User: The target is a HIT domain-containing protein from Asticcacaulis: MSDFIVDPRIEASSIRLGDLRLCELRLQNDARFPWLVLLPKRAGLIELTDVLSEDDAALWADIRAAEKLARLAAAHLGFPVTKINIANLGNIVAQLHIHIIARNDRDPAWPGPVWGFGQAEPFAPERIDALVQTLKTNF

The starting antibody Fv is: VH: QVQLQESGPGLVKPSQTLSLTCSFSGFSKSLYSLGIGWIRQPSGKGLEWLAHIVFRGGKYYNPSLKSRLTISKDTSKNQVSLKITSVTAADTAVYFCAHAAAKFLDFDYWGQGTLVTVSS VL: DIQMTQSTSSLSASVGDRVTITCRASQSIRNFLNWYQQKPGKAVKLLIYFTNKLQSGVPSRFSGSGSGTDYTLTISSLQQEDFATYFCQQINELPFTFGQGTKLEIK

Here is the predicted structure of the unmutated complex.
């Protein structure tokens, strides 16, 4: 059981950036927020606590790296950062994935969570390519 | 308005490769997150999901047929193709392509279907 | 693979009847279930997604319910255009499997 396969719903809503120590890192395709997603590259993970203790250090290192990249994405987008939200939900997509989202007190969902707020606004293709390139060169 | 249309050979001989094309139009948003699936229905039988492609990336296959299936896209022609190798009479069916909405993977728009018969 | 079972393959009813079609999953599918209508010579039509959400343009006489492994499609007052075959589909996990179908026929 070595097959890690990204759920089609995550594939449809995000762009693959590359691999960190444990996780595949993706950019959520929603221009409203600087929003990254980590997927630990282990088959069958559902809950955050399903991650084996031997992977904890790599997972935490990836979370720290993803926050730095979310702040870099925010800078690229001219998005001031007041707060970082880090969450695992999974009610729609059960596959374990961890959100890292830059927020500010003027963003359209403030002070509420981004989940369920409005509709995603996909990046224009040329703008997403520039952002993706910036993020990839800063792994 | 969203439209999908399948095209295929109609008749294929056993052991050959079946090639199908789905042409689509009427999507007002970027093809980036577009999802297209293939489903087939043998005569008098139920529906079988075969494959799915997300245009940004990701190809997904029914495991029972995975070694025989290839899904691909042609963005310049607004087309998705499916190939099935080494066909037998069991592959005789009506073949549909359908758009899959991203969040709940509901197949919200379907083509009319194209009949493919595998016969000597 | 998650197997979807529609225990009734054919069902006879009259215009005006209330009709219920059932679908059972071999394991919990967490409400990730869609219903489709198929008529000969026509494109397959999505009716209900995520157990109970009505697709745009579908008449309100169609409704869905269920949870876990057991799901139903209900037509509250059958119309002549509703005679068709109805399929459920799970989209909880790959491969996305369909029920065998329930054909709704004129009594």
């Amino acid at each position: 059981m070595s097959d890690f396969i990204v759920d089609p719903r995550i594939e449809a809503s995000s762009i693959r950036l590359g691999d960190l120590r444990l996780c595949e890192l993706r950019l959520q395709n929603d221009a409203r927020f600087p929003w990254l997603v980590l997927l630990p590259k282990r088959a069958g993970l559902i809950e955050l606590t399903d991650v084996l203790s031997e992977d904890d250090a790599a997972l935490w290192a990836d979370i720290r790296a993803a926050e730095k990249l979310a702040r870099l994405a925010a800078a690229h987008l001219g998005f001031p950062v007041t707060k970082i939200n880090i969450a695992n939900l999974g009610n729609i997509v059960a596959q374990l994935h961890i959100h890292i989202i830059a927020r500010n007190d003027r963003d359209p969902a403030w002070p509420g969570p981004v989940w369920g707020f409005g509709q995603a606004e996909p990046f224009a293709p040329e703008r997403i390519d520039a952002l993706v390139q910036t993020l990839k060169t800063n792994f | 308005q969203v439209q999908l249309q399948e095209s295929g050979p109609g008749l294929v001989k056993p052991s050959q490769t079946l090639s199908l094309t789905c042409s689509f139009s009427g999507f007002s948003k970027s093809l980036y997150s577009l999802g297209i699936g293939w489903i087939r229905q043998p005569s008098g039988k139920g529906l079988e999901w075969l494959a799915h492609i997300v245009f940004r990336g990701g190809k997904y296959y029914n495991p029972s047929l995975k070694s025989r299936l290839t899904i691909s896209k042609d963005t310049s022609k607004n087309q998705v193709s499916l190939k099935i190798t080494s066909v037998t009479a069991a592959d005789t069916a009506v073949y549909f392509c359908a758009h899959a909405a991203a969040k709940f993977l509901d197949f919200d728009y379907w083509g009319q279907g194209t009949l493919v018969t595998v016969s000597s | 693979d998650i197997q979807m079972t529609q225990s009734t393959s054919s069902l006879s009813a009259s215009v005006g009847d209330r009709v219920t079609i059932t679908c059972r999953a071999s394991q919990s599918i967490r409400n990730f279930l869609n219903w489709y209508q198929q008529k000969p010579g026509k494109a397959v039509k999505l009716l209900i997604y995520f157990t109970n959400k009505l697709q745009s343009g579908v008449p309100s006489r169609f409704s869905g319910s269920g949870s876990g492994t057991d799901y139903t499609l209900t037509i509250s007052s059958l119309q002549q255009e509703d005679f068709a075959t109805y399929f459920c589909q799970q989209i909880n996990e790959l491969p996305f499997t369909f029920g065998q179908g329930t054909k709704l026929e004129i009594k």

Reply: Every structure here, and every gain, loss or lack of change, is computed rather than measured.

User: Each chain is numbered sequentially, with H: for heavy, L: for light and no prefix for the target. What does the first step, H:G35V, do?

Reply: H:G35, in CDR-H1, has no lasting contact with the target. The substitution is predicted to be helpful, and the variant becomes the incumbent, the best design so far.

H:V35 rests against A12 in a target helix, probably filling space that glycine leaves empty. Elsewhere, H:S30 meets P125, H:R56 forms a salt bridge with D129, and H:Y60 trades its contact with I5 for one with E11.

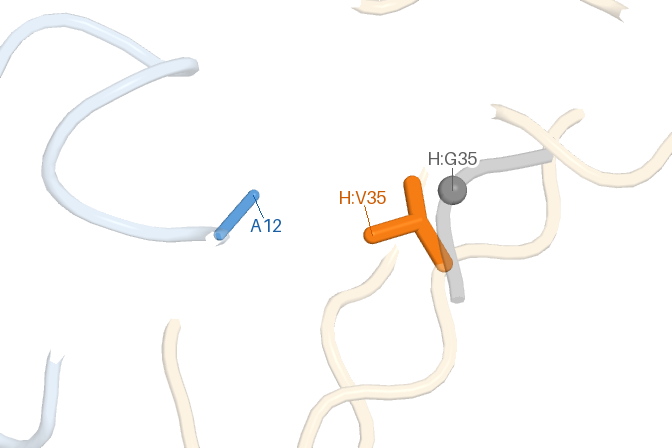
H:G35V is shown beside A12, with the old residue in gray, the new side chain in orange and the target in blue. These views use one predicted model apiece and draw its polar contacts as dashes; some don't hold up in repeat predictions, and the text doesn't count them.

User: What about H:G58K?

Reply: H:G58, in CDR-H2, hydrogen-bonds to E11 through its backbone. With lysine the design is less likely to bind, by the model, so the incumbent stays.

H:K58 lies against E11 without that bond. Also lost are the contact of H:V54 with E11 and the hydrogen bonds linking H:Y60 to V6 and L:N92 to R9. Lysine near glutamate looks attractive, but the loop may need a backbone shape that glycine adopts more easily.

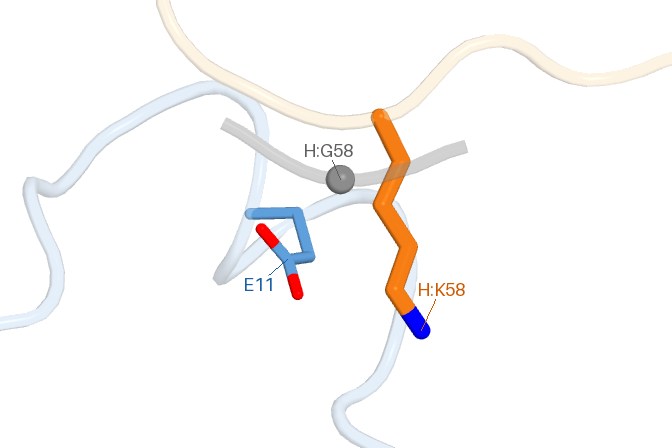
H:G58K is shown with target residue E11.

User: How do H:G57K and H:A102F fare together?

Reply: H:G57, in CDR-H2, only grazes E11, while H:A102, in CDR-H3, sits against A12. The pair is predicted to be very harmful, and neither is kept.

The variant has no reliable placement on the target, so its contacts are unknown. Phenylalanine may crowd A12, or losing glycine may strain CDR-H2, but this step cannot separate the two.

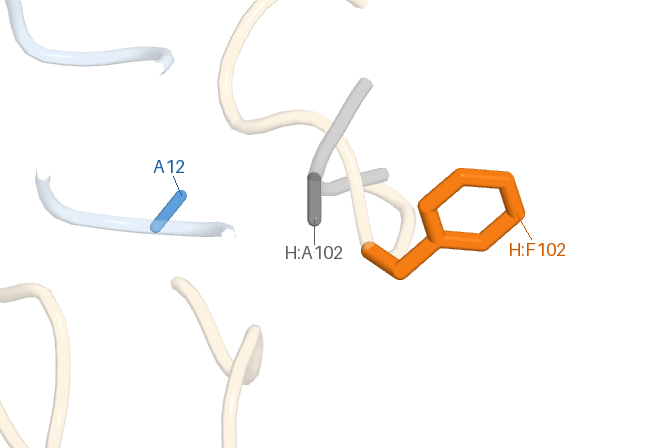
H:A102F is shown near A12, with the variant laid onto the earlier design's pose.

User: What happens with L:I91S?

Reply: L:I91, in CDR-L3, makes a backbone hydrogen bond to R9. By the model, the serine variant is more likely to bind, and it becomes the incumbent, with H:V35 retained.

L:S91 keeps the bond, while L:F96 loses contact with P8, so the contacts do not explain the gain. A smaller side chain may let the loop settle more comfortably.

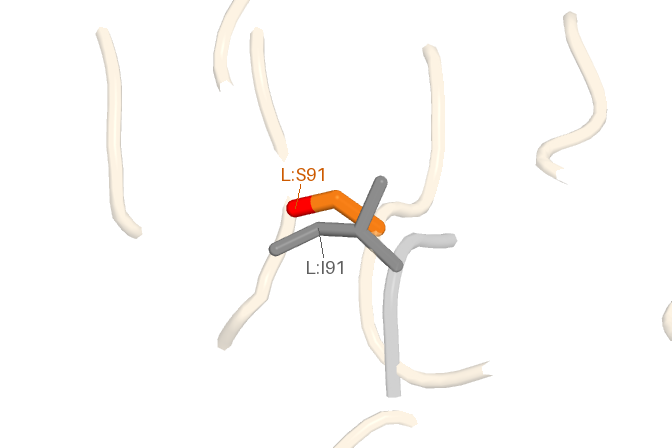
L:I91S is shown with no target residue close enough to be drawn.

User: And L:S91W at the same position?

Reply: L:S91 holds R9 through its backbone. Tryptophan makes the design far less likely to bind, by the model, and serine stays.

No dependable complex emerges. Since serine also outranks isoleucine, a plausible reading is that there is too little room for a large ring system.

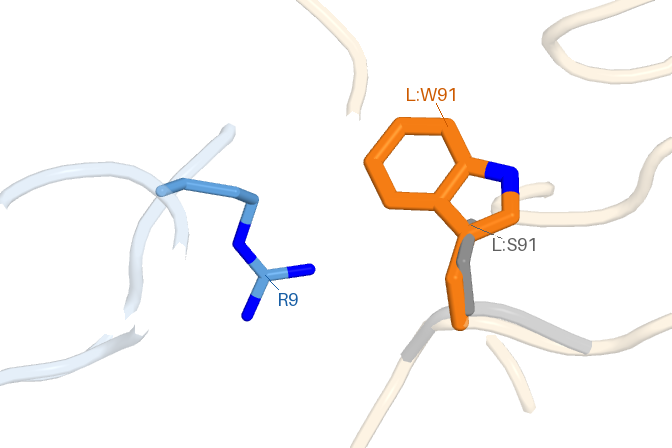
L:S91W is shown near R9, with the variant superimposed on the earlier design's pose.

User: What does L:S91Y do?

Reply: The starting point is again serine, with its backbone bond to R9. Tyrosine is predicted to be very harmful, leaving the incumbent in place.

The binding geometry is too uncertain to read. Tyrosine has a hydroxyl just as serine does, so the residues compared here suggest that small size matters more than that group.

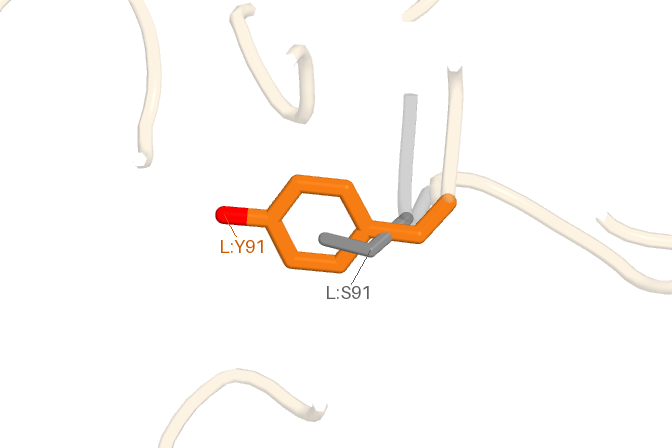
L:S91Y appears alone, as no target residue is near enough to draw.

User: How about H:V54I?

Reply: H:V54, in CDR-H2, nestles against E11 and A12. The isoleucine variant is much less likely to bind, by the model, and is set aside.

Its position on the target is unresolved. Isoleucine adds only a methylene group, which suggests a fit against the helix so close that even a conservative substitution disrupts it.

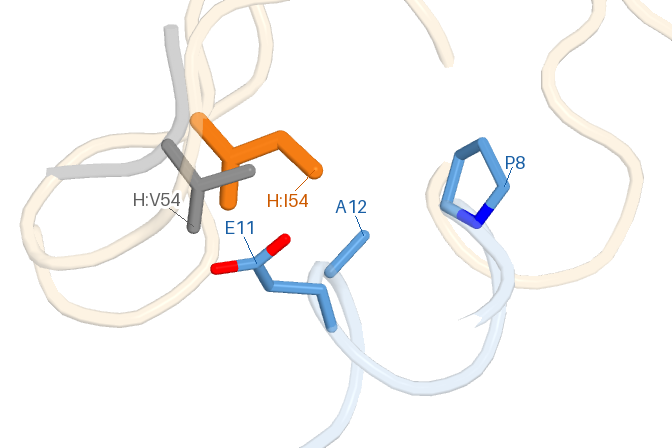
H:V54I is shown with target residues P8, E11 and A12.

User: What comes of H:Y32R?

Reply: H:Y32, in CDR-H1, lies against I15 and I128 and hydrogen-bonds to D129. Replacing it with arginine is predicted to be harmful, so tyrosine remains.

H:R32 touches P125 and I128 but loses I15 and the bond to D129, with no salt bridge in exchange. Tyrosine probably suits this patch because its ring covers nonpolar side chains while its hydroxyl can reach the acid.

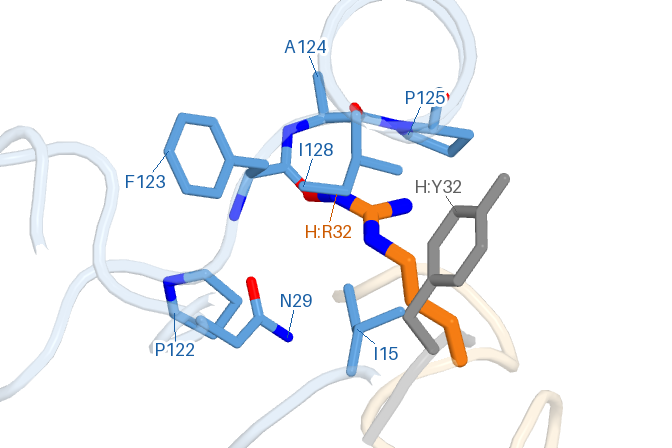
H:Y32R is shown among target residues including I15, N29, P125 and I128.

User: And H:R56Y?

Reply: H:R56, in CDR-H2, forms the salt bridge with D129. By the model, this variant is less likely to bind than the incumbent, which stands.

H:Y56 finds no stable contact with the target. H:Y60 gains a hydrogen bond to E11, but that apparently does not make up for the lost charge pair.

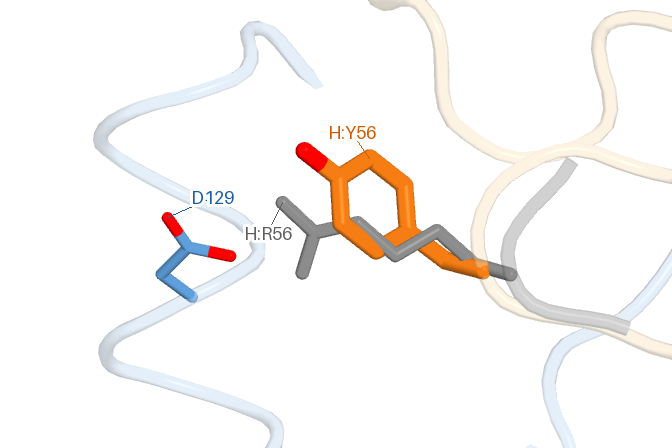
H:R56Y is shown with target residue D129.

User: What is the effect of H:V54F?

Reply: The incumbent still has H:V54 against E11 and A12. Phenylalanine is predicted to be severely harmful and is not carried forward.

The prediction offers no trustworthy arrangement of the complex. Both a branched and an aromatic replacement are now disfavored, and both are hydrophobic and larger than valine, which points to limited space.

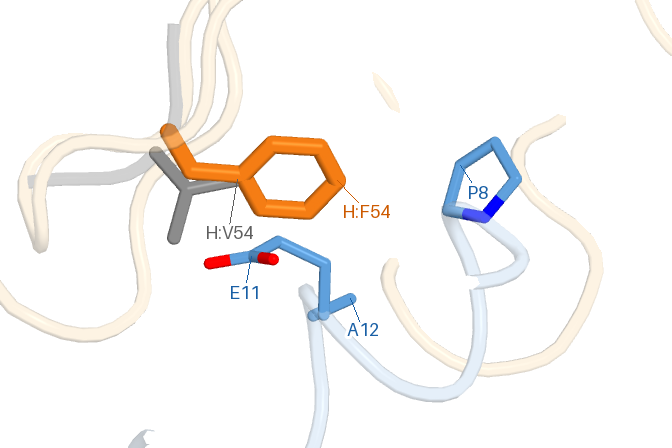
H:V54F is shown beside P8, E11 and A12 of the target.

User: What about L:N92D?

Reply: L:N92, in CDR-L3, hydrogen-bonds to R9 through its main chain. The substitution is predicted to be harmless but brings no clear gain, so the incumbent keeps asparagine.

L:D92 makes the same bond. A backbone interaction can plausibly survive a swap between similarly shaped side chains, and the new negative charge forms no salt bridge with R9.

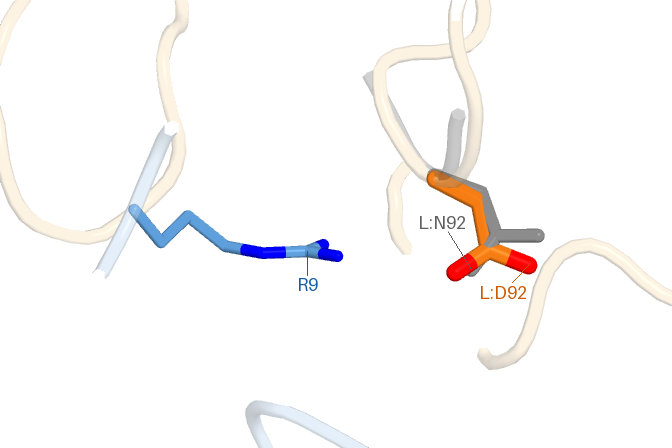
L:N92D is shown with target residue R9.

User: How does H:S30W compare?

Reply: H:S30, in CDR-H1, only brushes N29, P122, F123 and P125 in the incumbent. The variant is about as likely to bind, by the model, and serine is retained.

H:W30 leans on P122. The position seems open enough to accept a large ring without gaining much from it.

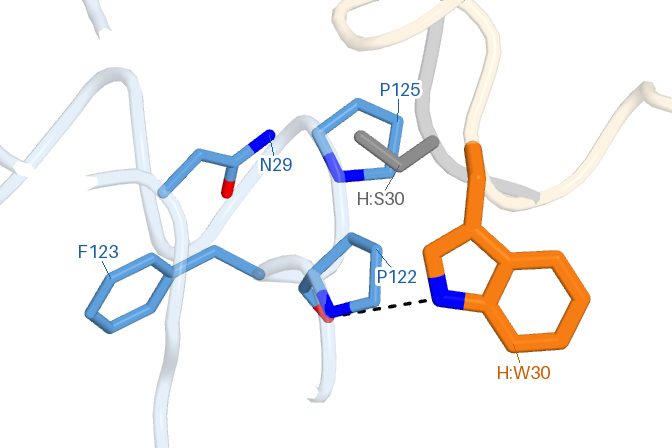
H:S30W is shown with target residues N29, P122, F123 and P125.

User: What do H:S33N and L:L94I do together?

Reply: H:S33, in CDR-H1, hydrogen-bonds to N29, and L:L94, in CDR-L3, touches P8. The pair is predicted to be helpful, and both enter the incumbent.

H:N33 keeps the bond to N29, adds hydrogen bonds to the backbone of E11 and S14, and fits against A12 and S13. L:I94 still touches P8. The asparagine amide can both donate and accept hydrogen bonds, which may suit this site, but neither substitution is assessed alone, so the credit belongs to the pair.

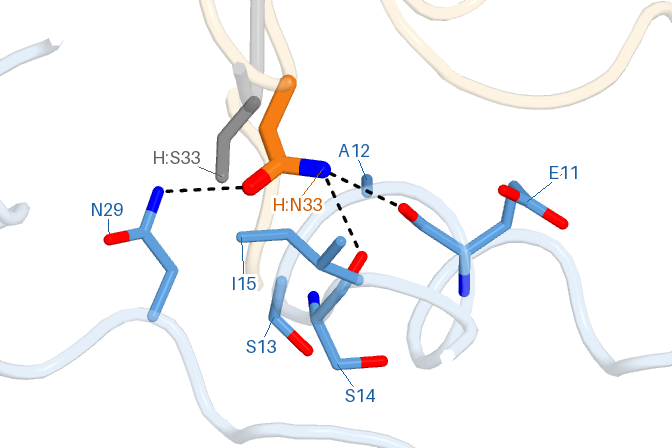
H:S33N is shown with target residues E11, A12, S13, S14, I15 and N29.

User: What happens with H:L105K?

Reply: H:L105, in CDR-H3, presses against P8 and R9. With lysine the design is far less likely to bind, by the model, and the incumbent is unchanged.

The antibody cannot be placed with any certainty. Lysine probably spoils a nonpolar contact while bringing a positive charge close to that of R9.

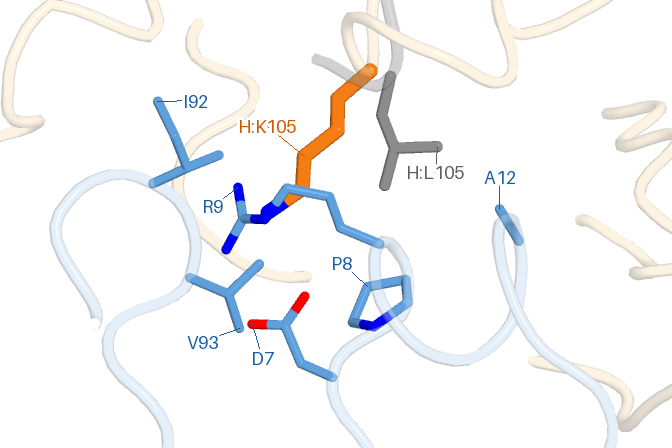
H:L105K is shown near D7, P8, R9, A12, I92 and V93, with the variant overlaid on the earlier design's pose.

User: Which design ranks best overall?

Reply: It carries H:S33N, H:G35V, L:I91S and L:L94I. By the model, it is far more likely to bind than the start, and its interface is predicted with confidence.

Its sequence is: VH: QVQLQESGPGLVKPSQTLSLTCSFSGFSKSLYNLVIGWIRQPSGKGLEWLAHIVFRGGKYYNPSLKSRLTISKDTSKNQVSLKITSVTAADTAVYFCAHAAAKFLDFDYWGQGTLVTVSS VL: DIQMTQSTSSLSASVGDRVTITCRASQSIRNFLNWYQQKPGKAVKLLIYFTNKLQSGVPSRFSGSGSGTDYTLTISSLQQEDFATYFCQQSNEIPFTFGQGTKLEIK

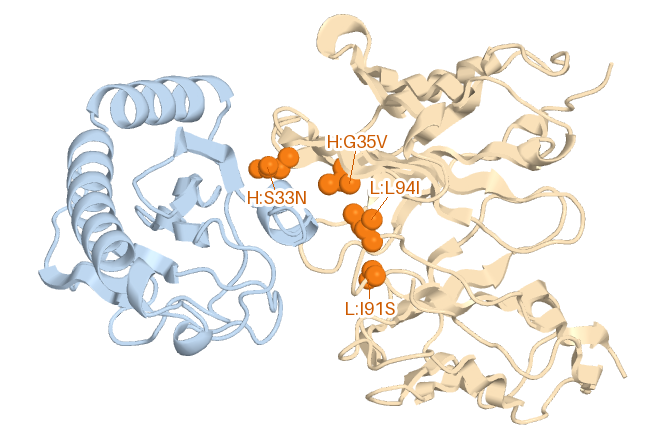
The whole final complex is shown with the target in pale blue, the binder in pale orange and the side chains that differ from the start as orange spheres.

User: What does this target want from a binder?

Reply: The predictions favor a close fit around the helix spanning P8 to S13. Compact nonpolar side chains at H:V35, H:V54 and H:A102 surround A12, while H:L105, H:Y60 and L:I94 cover P8. Hydrogen bonds come from H:N33, from the H:G58 backbone to E11, and from the L:S91 and L:N92 backbones to R9.

Beside that helix, they favor the aromatic H:Y32 over I15 and I128 and the positive H:R56 opposite D129. L:R30 and L:F32 hold the target loop at N91 and I92, though no step tests them.

They disfavor anything larger than valine tried at H:V54, bulk at L:S91, lysine at H:G58 or H:L105, and H:G57K combined with H:A102F. There is some freedom at H:S30 and L:N92, where tryptophan and aspartate, respectively, are predicted to be harmless.